# Minibinder variants against a Microbacterium SGNH/GDSL hydrolase

The target is an SGNH/GDSL hydrolase family protein from an unclassified Microbacterium.

Target sequence: MASAVALTRPTEPPGCDDIRAYQERYGEVERLGSGSVPITVLGDSYSAGDTLDDRGTRWTDVLVEIAPDAHVILDAVPFTGYANRGACGPNSFVDRIDRAADGAQTLVLQGGLNDVFADADTLEVAVGEVFDAAAAADDVVVLGPLDVPGRDGESAVDGALEAAARAHGFTYVSALDWDLPLASDGVHPTRHGDRRYAELVRDVLLEHGVL

Starting binder: MKTVKELLEIALEELPGGSPEAIISYAWDELVDQVVDNGVDVSWKELSKDFHKQAEEFMKEKKMI

This is the structural model for those sequences.
């Protein structure tokens, strides 16, 4: 019986009802871990963990496990991005940044993969709006998208985020070279991939002096 | 450690009536677990490429694609 449940994995983006159910179940903001160093994460499905069999294996939960001095304030909505409003919008990073940045010490922006569908000009405007508002946080770390076989256009988004981060004095971290196991949809990490993602982010935060 | 073909055969048996996509996903998850559990150092991109090539061949042999 348990193996039959594990047999069907989503290969399609979530629909509006899925997003609504997610937000009803988990709320807009989650608090993970109990350490003294607050890290706010504004993110998409990678941070939400909605595609994992066990949501508790998501990188944001792993991060507070492997860096117990931290706690995470998580604002994650599946299938959203800087410009991408999501399946049940308006839930783009533009729509959410004021809430996420308000009172934030370290703000981690985890996204961009869902923006490969946006025109370059639309993305540039959205990124500028998000980063202008993100300046309310004491410190901003921008994580770019992975290079995944299930999408195209990541390099262009990575370049746009890097340019905007440089212009705003934010730390930019390109993830194009990060090598971790993805699910068979070729987009989302496996639970082991999420653990590797958490380790890479922890390394970034250590290098940047957050941890 | 089981080979890719062995993992696909197991997935086919565990998922009677399963789609090719579901069978492939099941076998891939098992391969990733196997690699991690045995501490094998791999390029995940290259392993995935090799796995999916073998999975496609397997499905053609089984007349499922």

All structures and outcomes here are computed predictions, not experimental measurements.

## p.Ala22Ile, p.Trp28Met and p.Trp44Leu

In binder helix 2, Ala22 grazes target Leu7, while Trp28 hydrogen-bonds to the backbone of target Leu182 and rests on Ala183. Trp44, in helix 3, lies against target Asp179, Leu180 and Pro181, with a backbone hydrogen bond to Asp179.

The variant scores far below the starting design, which remains the baseline. No reliable pose emerges. Losing two broad aromatic rings may be costly, but the three changes cannot be separated.

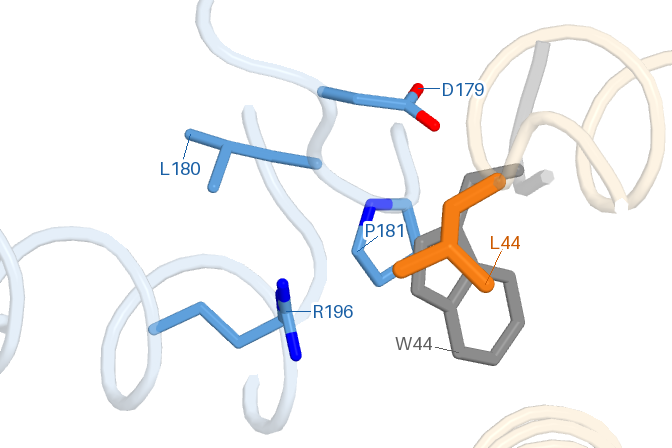
The p.Trp44Leu change near target Asp179, Leu180, Pro181 and Arg196, with the old side chain gray, the new one orange and target residues blue. Each close-up shows one of several predicted models, with close polar atoms joined by dashes; the text goes by what most predictions agree on, which may be fewer bonds.

## p.Tyr26Phe

Binder Tyr26, in helix 2, has no consistent target contact. The predicted effect is neutral, and the baseline stands. Phenylalanine also makes no lasting contact, so the hydroxyl seems dispensable.

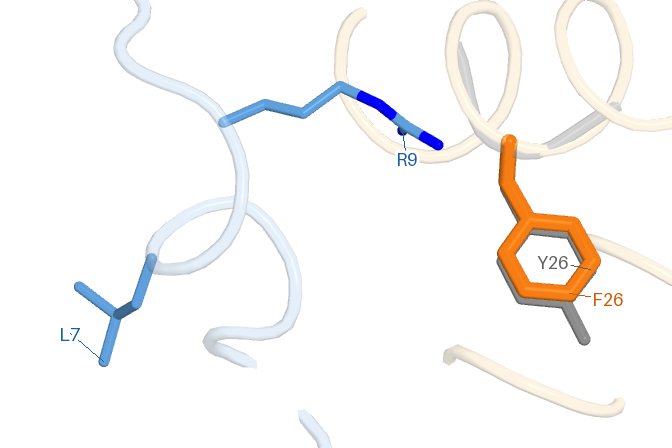
The p.Tyr26Phe change, with target Leu7 and Arg9.

## p.His52Phe

Binder His52, in helix 3, only brushes target Ser184. Computed binding goes up, and this variant becomes the baseline. Phe52 packs against target Ala4, Thr8 and Ser184, and binder Glu56 gains a hydrogen bond to target Ser3. The larger, less polar ring probably fills the space between these target segments better.

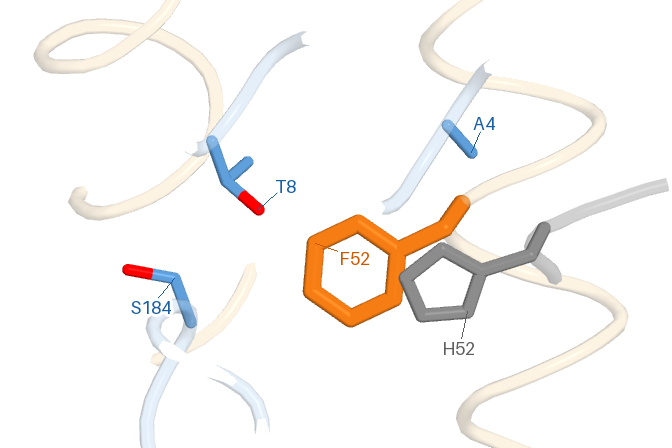
The p.His52Phe change, with target Ala4, Thr8 and Ser184.

## p.Glu21Asp, p.Ile24Phe and p.Trp28Tyr

All three positions lie in binder helix 2. Glu21 touches target Leu7 and Thr8, Ile24 touches Leu7, and Trp28 contacts Leu182 and Ala183.

The variant is far inferior by the score and is dropped. Its placement is uncertain. Tyrosine may fail to reproduce the tryptophan's hydrogen bond, or Phe24 may crowd target Leu7, but neither is tested alone.

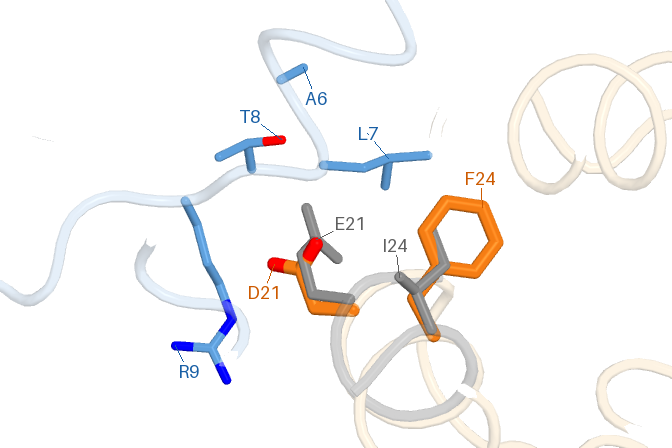
The p.Glu21Asp and p.Ile24Phe changes, with target Ala6, Leu7, Thr8 and Arg9.

## p.Trp44Phe

Binder Trp44 covers the target loop from Asp179 to Pro181. Computed binding goes down sharply, so tryptophan stays.

Phe44 keeps those contacts and adds target Arg196. Binder Asp33 also packs against target His192, and binder Ser43 hydrogen-bonds to target Asp179. These contacts do not explain the loss, though the smaller ring may cover the loop less fully.

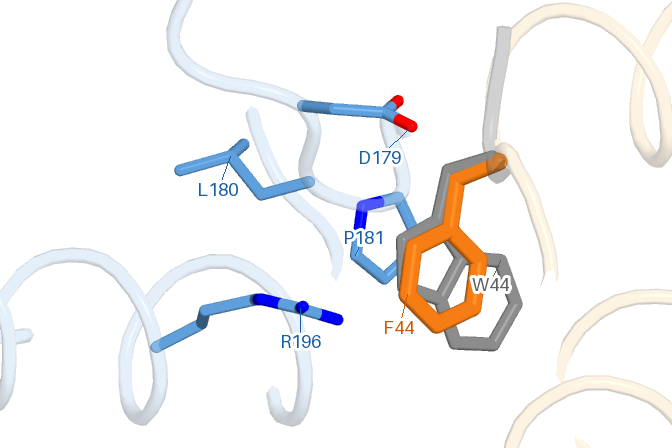
The p.Trp44Phe change, with target Asp179, Leu180, Pro181 and Arg196.

## p.Asp29Glu, p.Val36Met and p.Ser43Leu

In binder helix 2, Asp29 sits near the like-charged target Asp53, and Val36 rests on target His192. Binder Ser43, in a loop, skims target Asp179.

The predicted effect is strongly negative, and none is kept. The model cannot place this variant reliably. Each side chain grows, so crowding is possible, but no single cause is established.

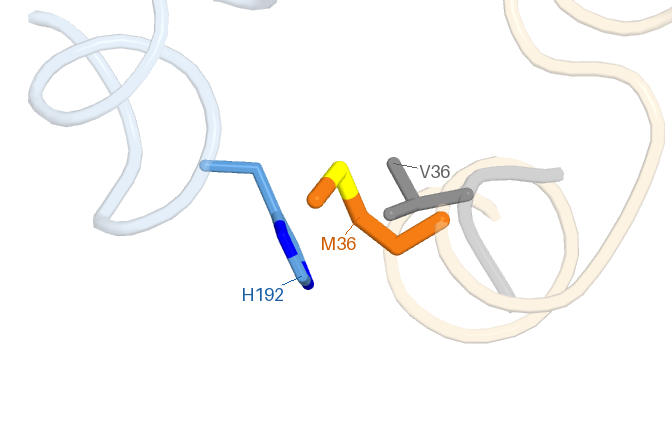
The p.Val36Met change beside target His192, with the variant laid onto the earlier design's pose.

## p.Glu56Lys

Binder Glu56, in helix 3, hydrogen-bonds to target Ser3 and packs against Ser3 and Leu7. The variant scores far below the baseline and is discarded. With no dependable pose, the reason is unclear, although a positive charge may be unwelcome near the target's N-terminus.

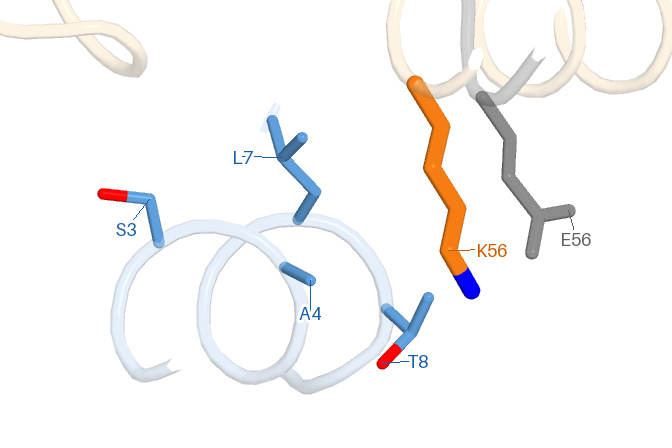
The p.Glu56Lys change, with target Ser3, Ala4, Leu7 and Thr8.

## p.Lys53Arg

Binder Lys53, in helix 3, makes glancing contact with target Ala4. Computed binding is essentially unchanged, and lysine stays. Arg53 finds no stable partner. Binder Glu56 loses its contacts with target Ser3 at no evident cost, suggesting that they contribute little.

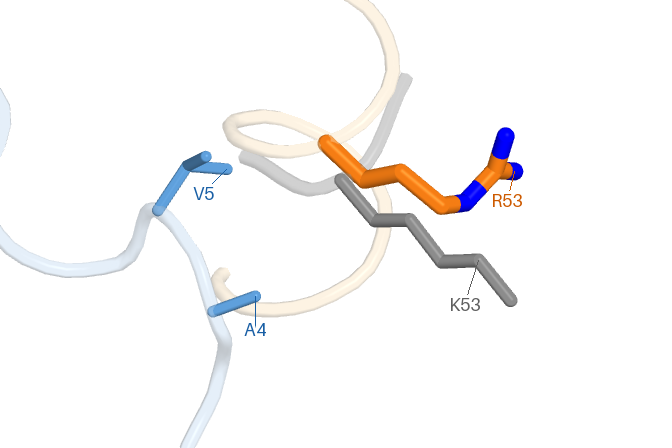
The p.Lys53Arg change, with target Ala4 and Val5.

## p.Lys45Glu

Binder Lys45, in helix 3, forms a salt bridge with target Asp147 and a backbone hydrogen bond to Asp179. The predicted effect is large and negative, leaving the baseline in place.

Glu45 retains the backbone bond but loses the salt bridge. Putting a carboxylate near two target aspartates probably turns attraction into repulsion.

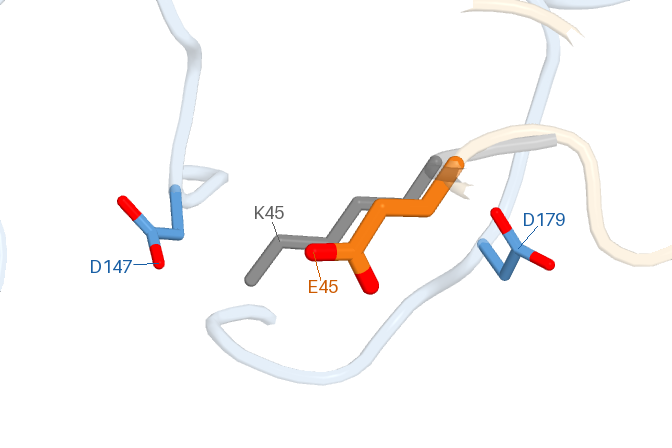
The p.Lys45Glu change, with target Asp147 and Asp179.

## p.Trp28Phe, p.Val36Ala and p.Lys45Phe

Binder Trp28 bonds to the backbone of target Leu182, binder Val36 touches target His192, and binder Lys45 pairs with target Asp147.

By the score, the variant is far inferior and is set aside. It has no trustworthy pose. Phenylalanine can supply neither the indole's hydrogen bond nor the lysine's charge, so either loss could contribute.

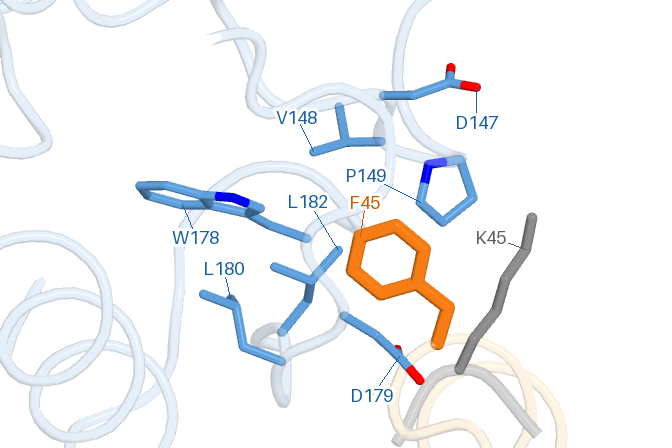
The p.Lys45Phe change, with nearby target residues including Asp147, Trp178 and Asp179.

## p.Glu21Asp

Binder Glu21 lies against target Leu7 and Thr8. The variant scores level with the baseline and is not adopted. Asp21 contacts target Arg9 instead, while binder Glu56 again loses target Ser3. Either acid seems acceptable, so this change alone is unlikely to explain the earlier drop alongside p.Ile24Phe and p.Trp28Tyr.

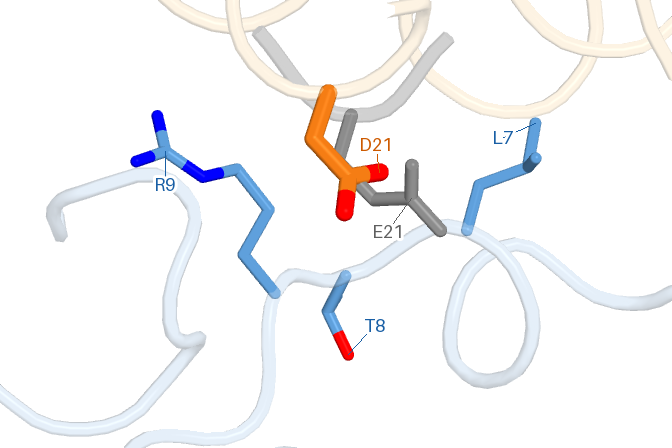
The p.Glu21Asp change, with target Leu7, Thr8 and Arg9.

## p.Ser43Asp, p.Lys45Glu and p.Phe52Tyr

Binder Ser43 grazes target Asp179, binder Lys45 pairs with target Asp147, and binder Phe52 packs against target Ala4, Thr8 and Ser184.

Computed binding goes down steeply, and the baseline holds. No convincing pose is found. Since p.Lys45Glu is very damaging alone, it could account for the result, leaving the other two changes unjudged.

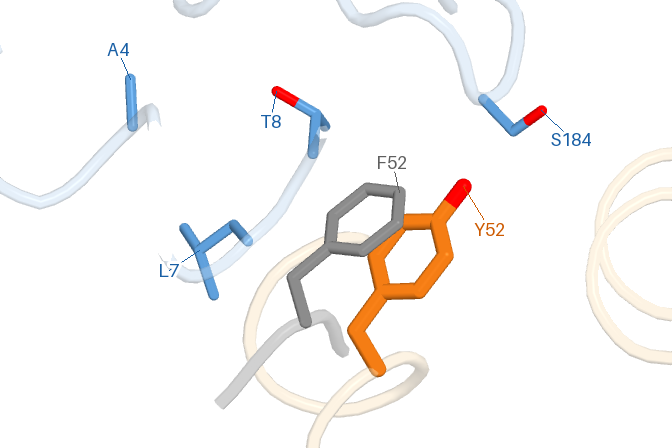
The p.Phe52Tyr change, with target Ala4, Leu7, Thr8 and Ser184.

## p.Ser43Lys

Binder Ser43 sits in the loop before helix 3, just reaching target Asp179. The variant scores above the baseline and replaces it.

Lys43 also only skims Asp179, and binder Phe52 loses target Thr8, so direct contacts do not explain the gain. Longer-range attraction to the acidic target loop is plausible.

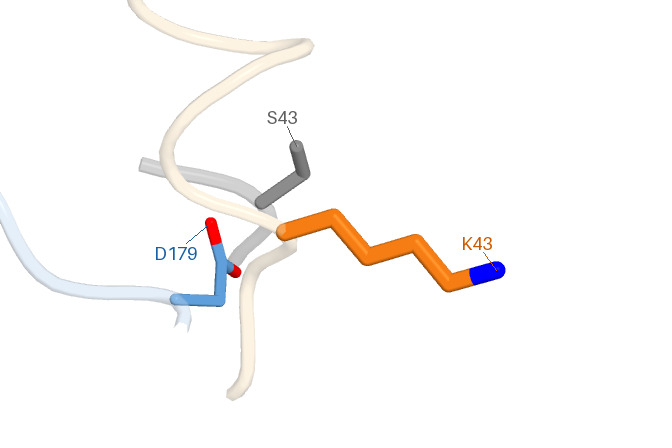
The p.Ser43Lys change beside target Asp179.

## p.Glu56Tyr

In the current baseline, binder Glu56 has no persistent target contact. The predicted effect is neutral, so the change is not kept. Tyr56 packs against target Leu7, apparently adding too little to matter. Its tolerance suggests that the Lys56 result reflects the lysine more than the missing glutamate.

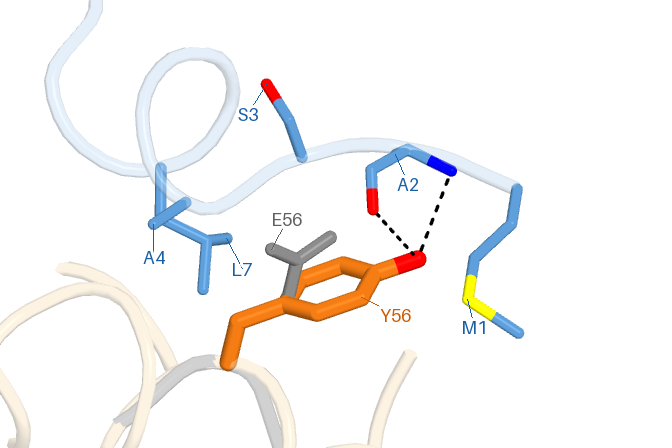
The p.Glu56Tyr change near target Met1 to Ala4 and Leu7, with the old binder laid onto the new pose.

## p.Val36Ala

Binder Val36 rests on target His192. Computed binding holds steady, and valine stays. Ala36 still reaches His192, while binder Trp28 gains target Ser184 and binder Phe52 regains target Thr8. A small side chain seems sufficient, which points toward the phenylalanines as the problem in the earlier variant containing Ala36.

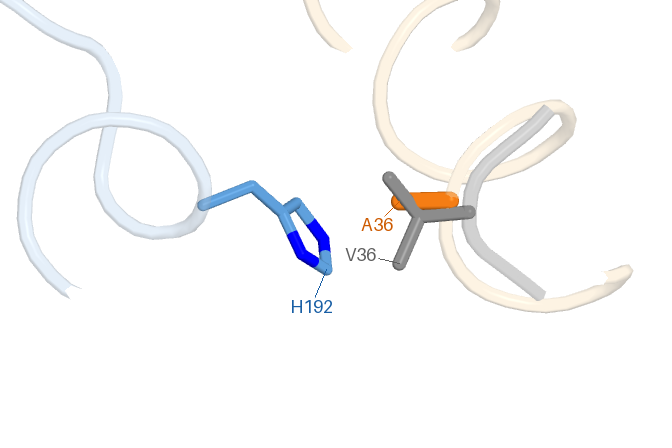
The p.Val36Ala change beside target His192.

## p.Ile24Thr, p.Ser25Ala and p.Glu56Tyr

Binder Ile24 and Glu56 lack consistent target contacts in this baseline, while Ser25, in helix 2, hydrogen-bonds to target Ser184. The variant is superior by the score, and all three changes enter the baseline.

Thr24 packs against target Leu7, Ala25 brushes target Arg9 and Ser184, and Tyr56 meets target Ala2. Binder Glu21 and Met59 also gain Leu7, binder Trp28 gains Ser184, and binder Asp29 no longer sits close to target Asp53. Smaller side chains may let helix 2 settle more favorably. Tyr56 is neutral alone, but each change's share in this combination is unknown.

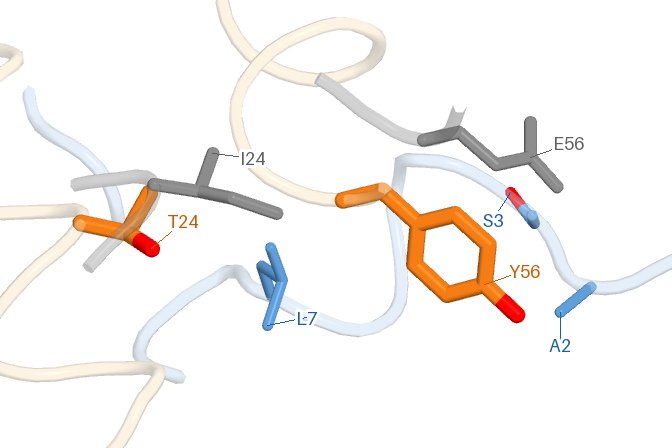
The p.Glu56Tyr and p.Ile24Thr changes, with target Ala2, Ser3 and Leu7.

## p.Val36Ile

Binder Val36 still lies against target His192. The predicted effect is negative, and valine is retained. Ile36 touches the same histidine, so the contacts offer no explanation. Because alanine is tolerated, extra bulk may be the problem.

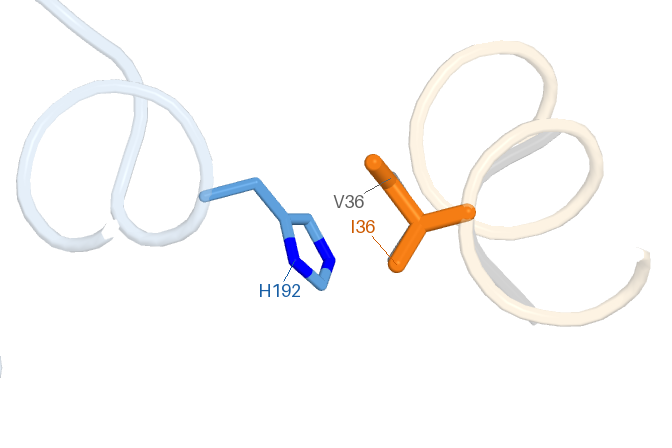
The p.Val36Ile change beside target His192.

## The final design and what the target favors

The best design carries p.Ile24Thr, p.Ser25Ala, p.Ser43Lys, p.His52Phe and p.Glu56Tyr. It scores far above the starting binder, with a confidently predicted interface.

Final binder: MKTVKELLEIALEELPGGSPEAITAYAWDELVDQVVDNGVDVKWKELSKDFFKQAYEFMKEKKMI

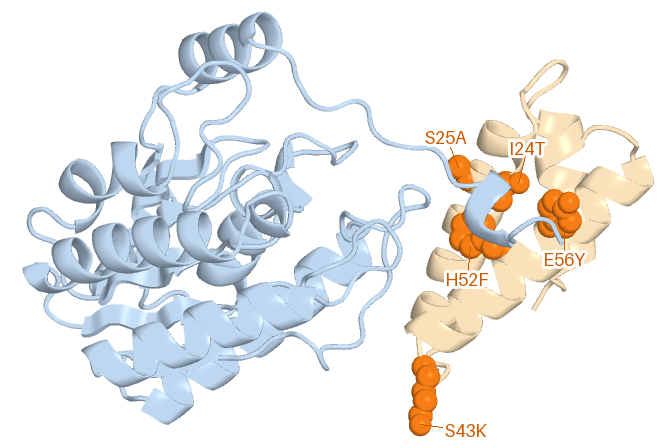
The final complex, with the target pale blue, the binder pale orange and side chains that differ from the start as orange spheres.

The predictions favor a large aromatic and nearby positive charge against the target's acidic loop. Binder Trp44 covers target Asp179 to Pro181, binder Lys45 pairs with target Asp147, and lysine is preferred to serine at binder position 43.

Along binder helix 2, Trp28 hydrogen-bonds to the backbone of target Leu182. It is replaced only in combinations, but all score far lower. Binder Asp33 pairs with target Arg191 and hydrogen-bonds to His192, and binder Val32 packs against target Pro181 and His192, though neither is varied. Binder position 36 favors a compact valine or alanine.

The target's N-terminal segment appears to reward nonpolar packing. Binder Phe52 has the clearest support, with Glu21, Thr24, Tyr56 and Met59 completing the contact. The predictions argue against shrinking binder Trp44, making position 45 acidic, enlarging Val36 or placing lysine at position 56.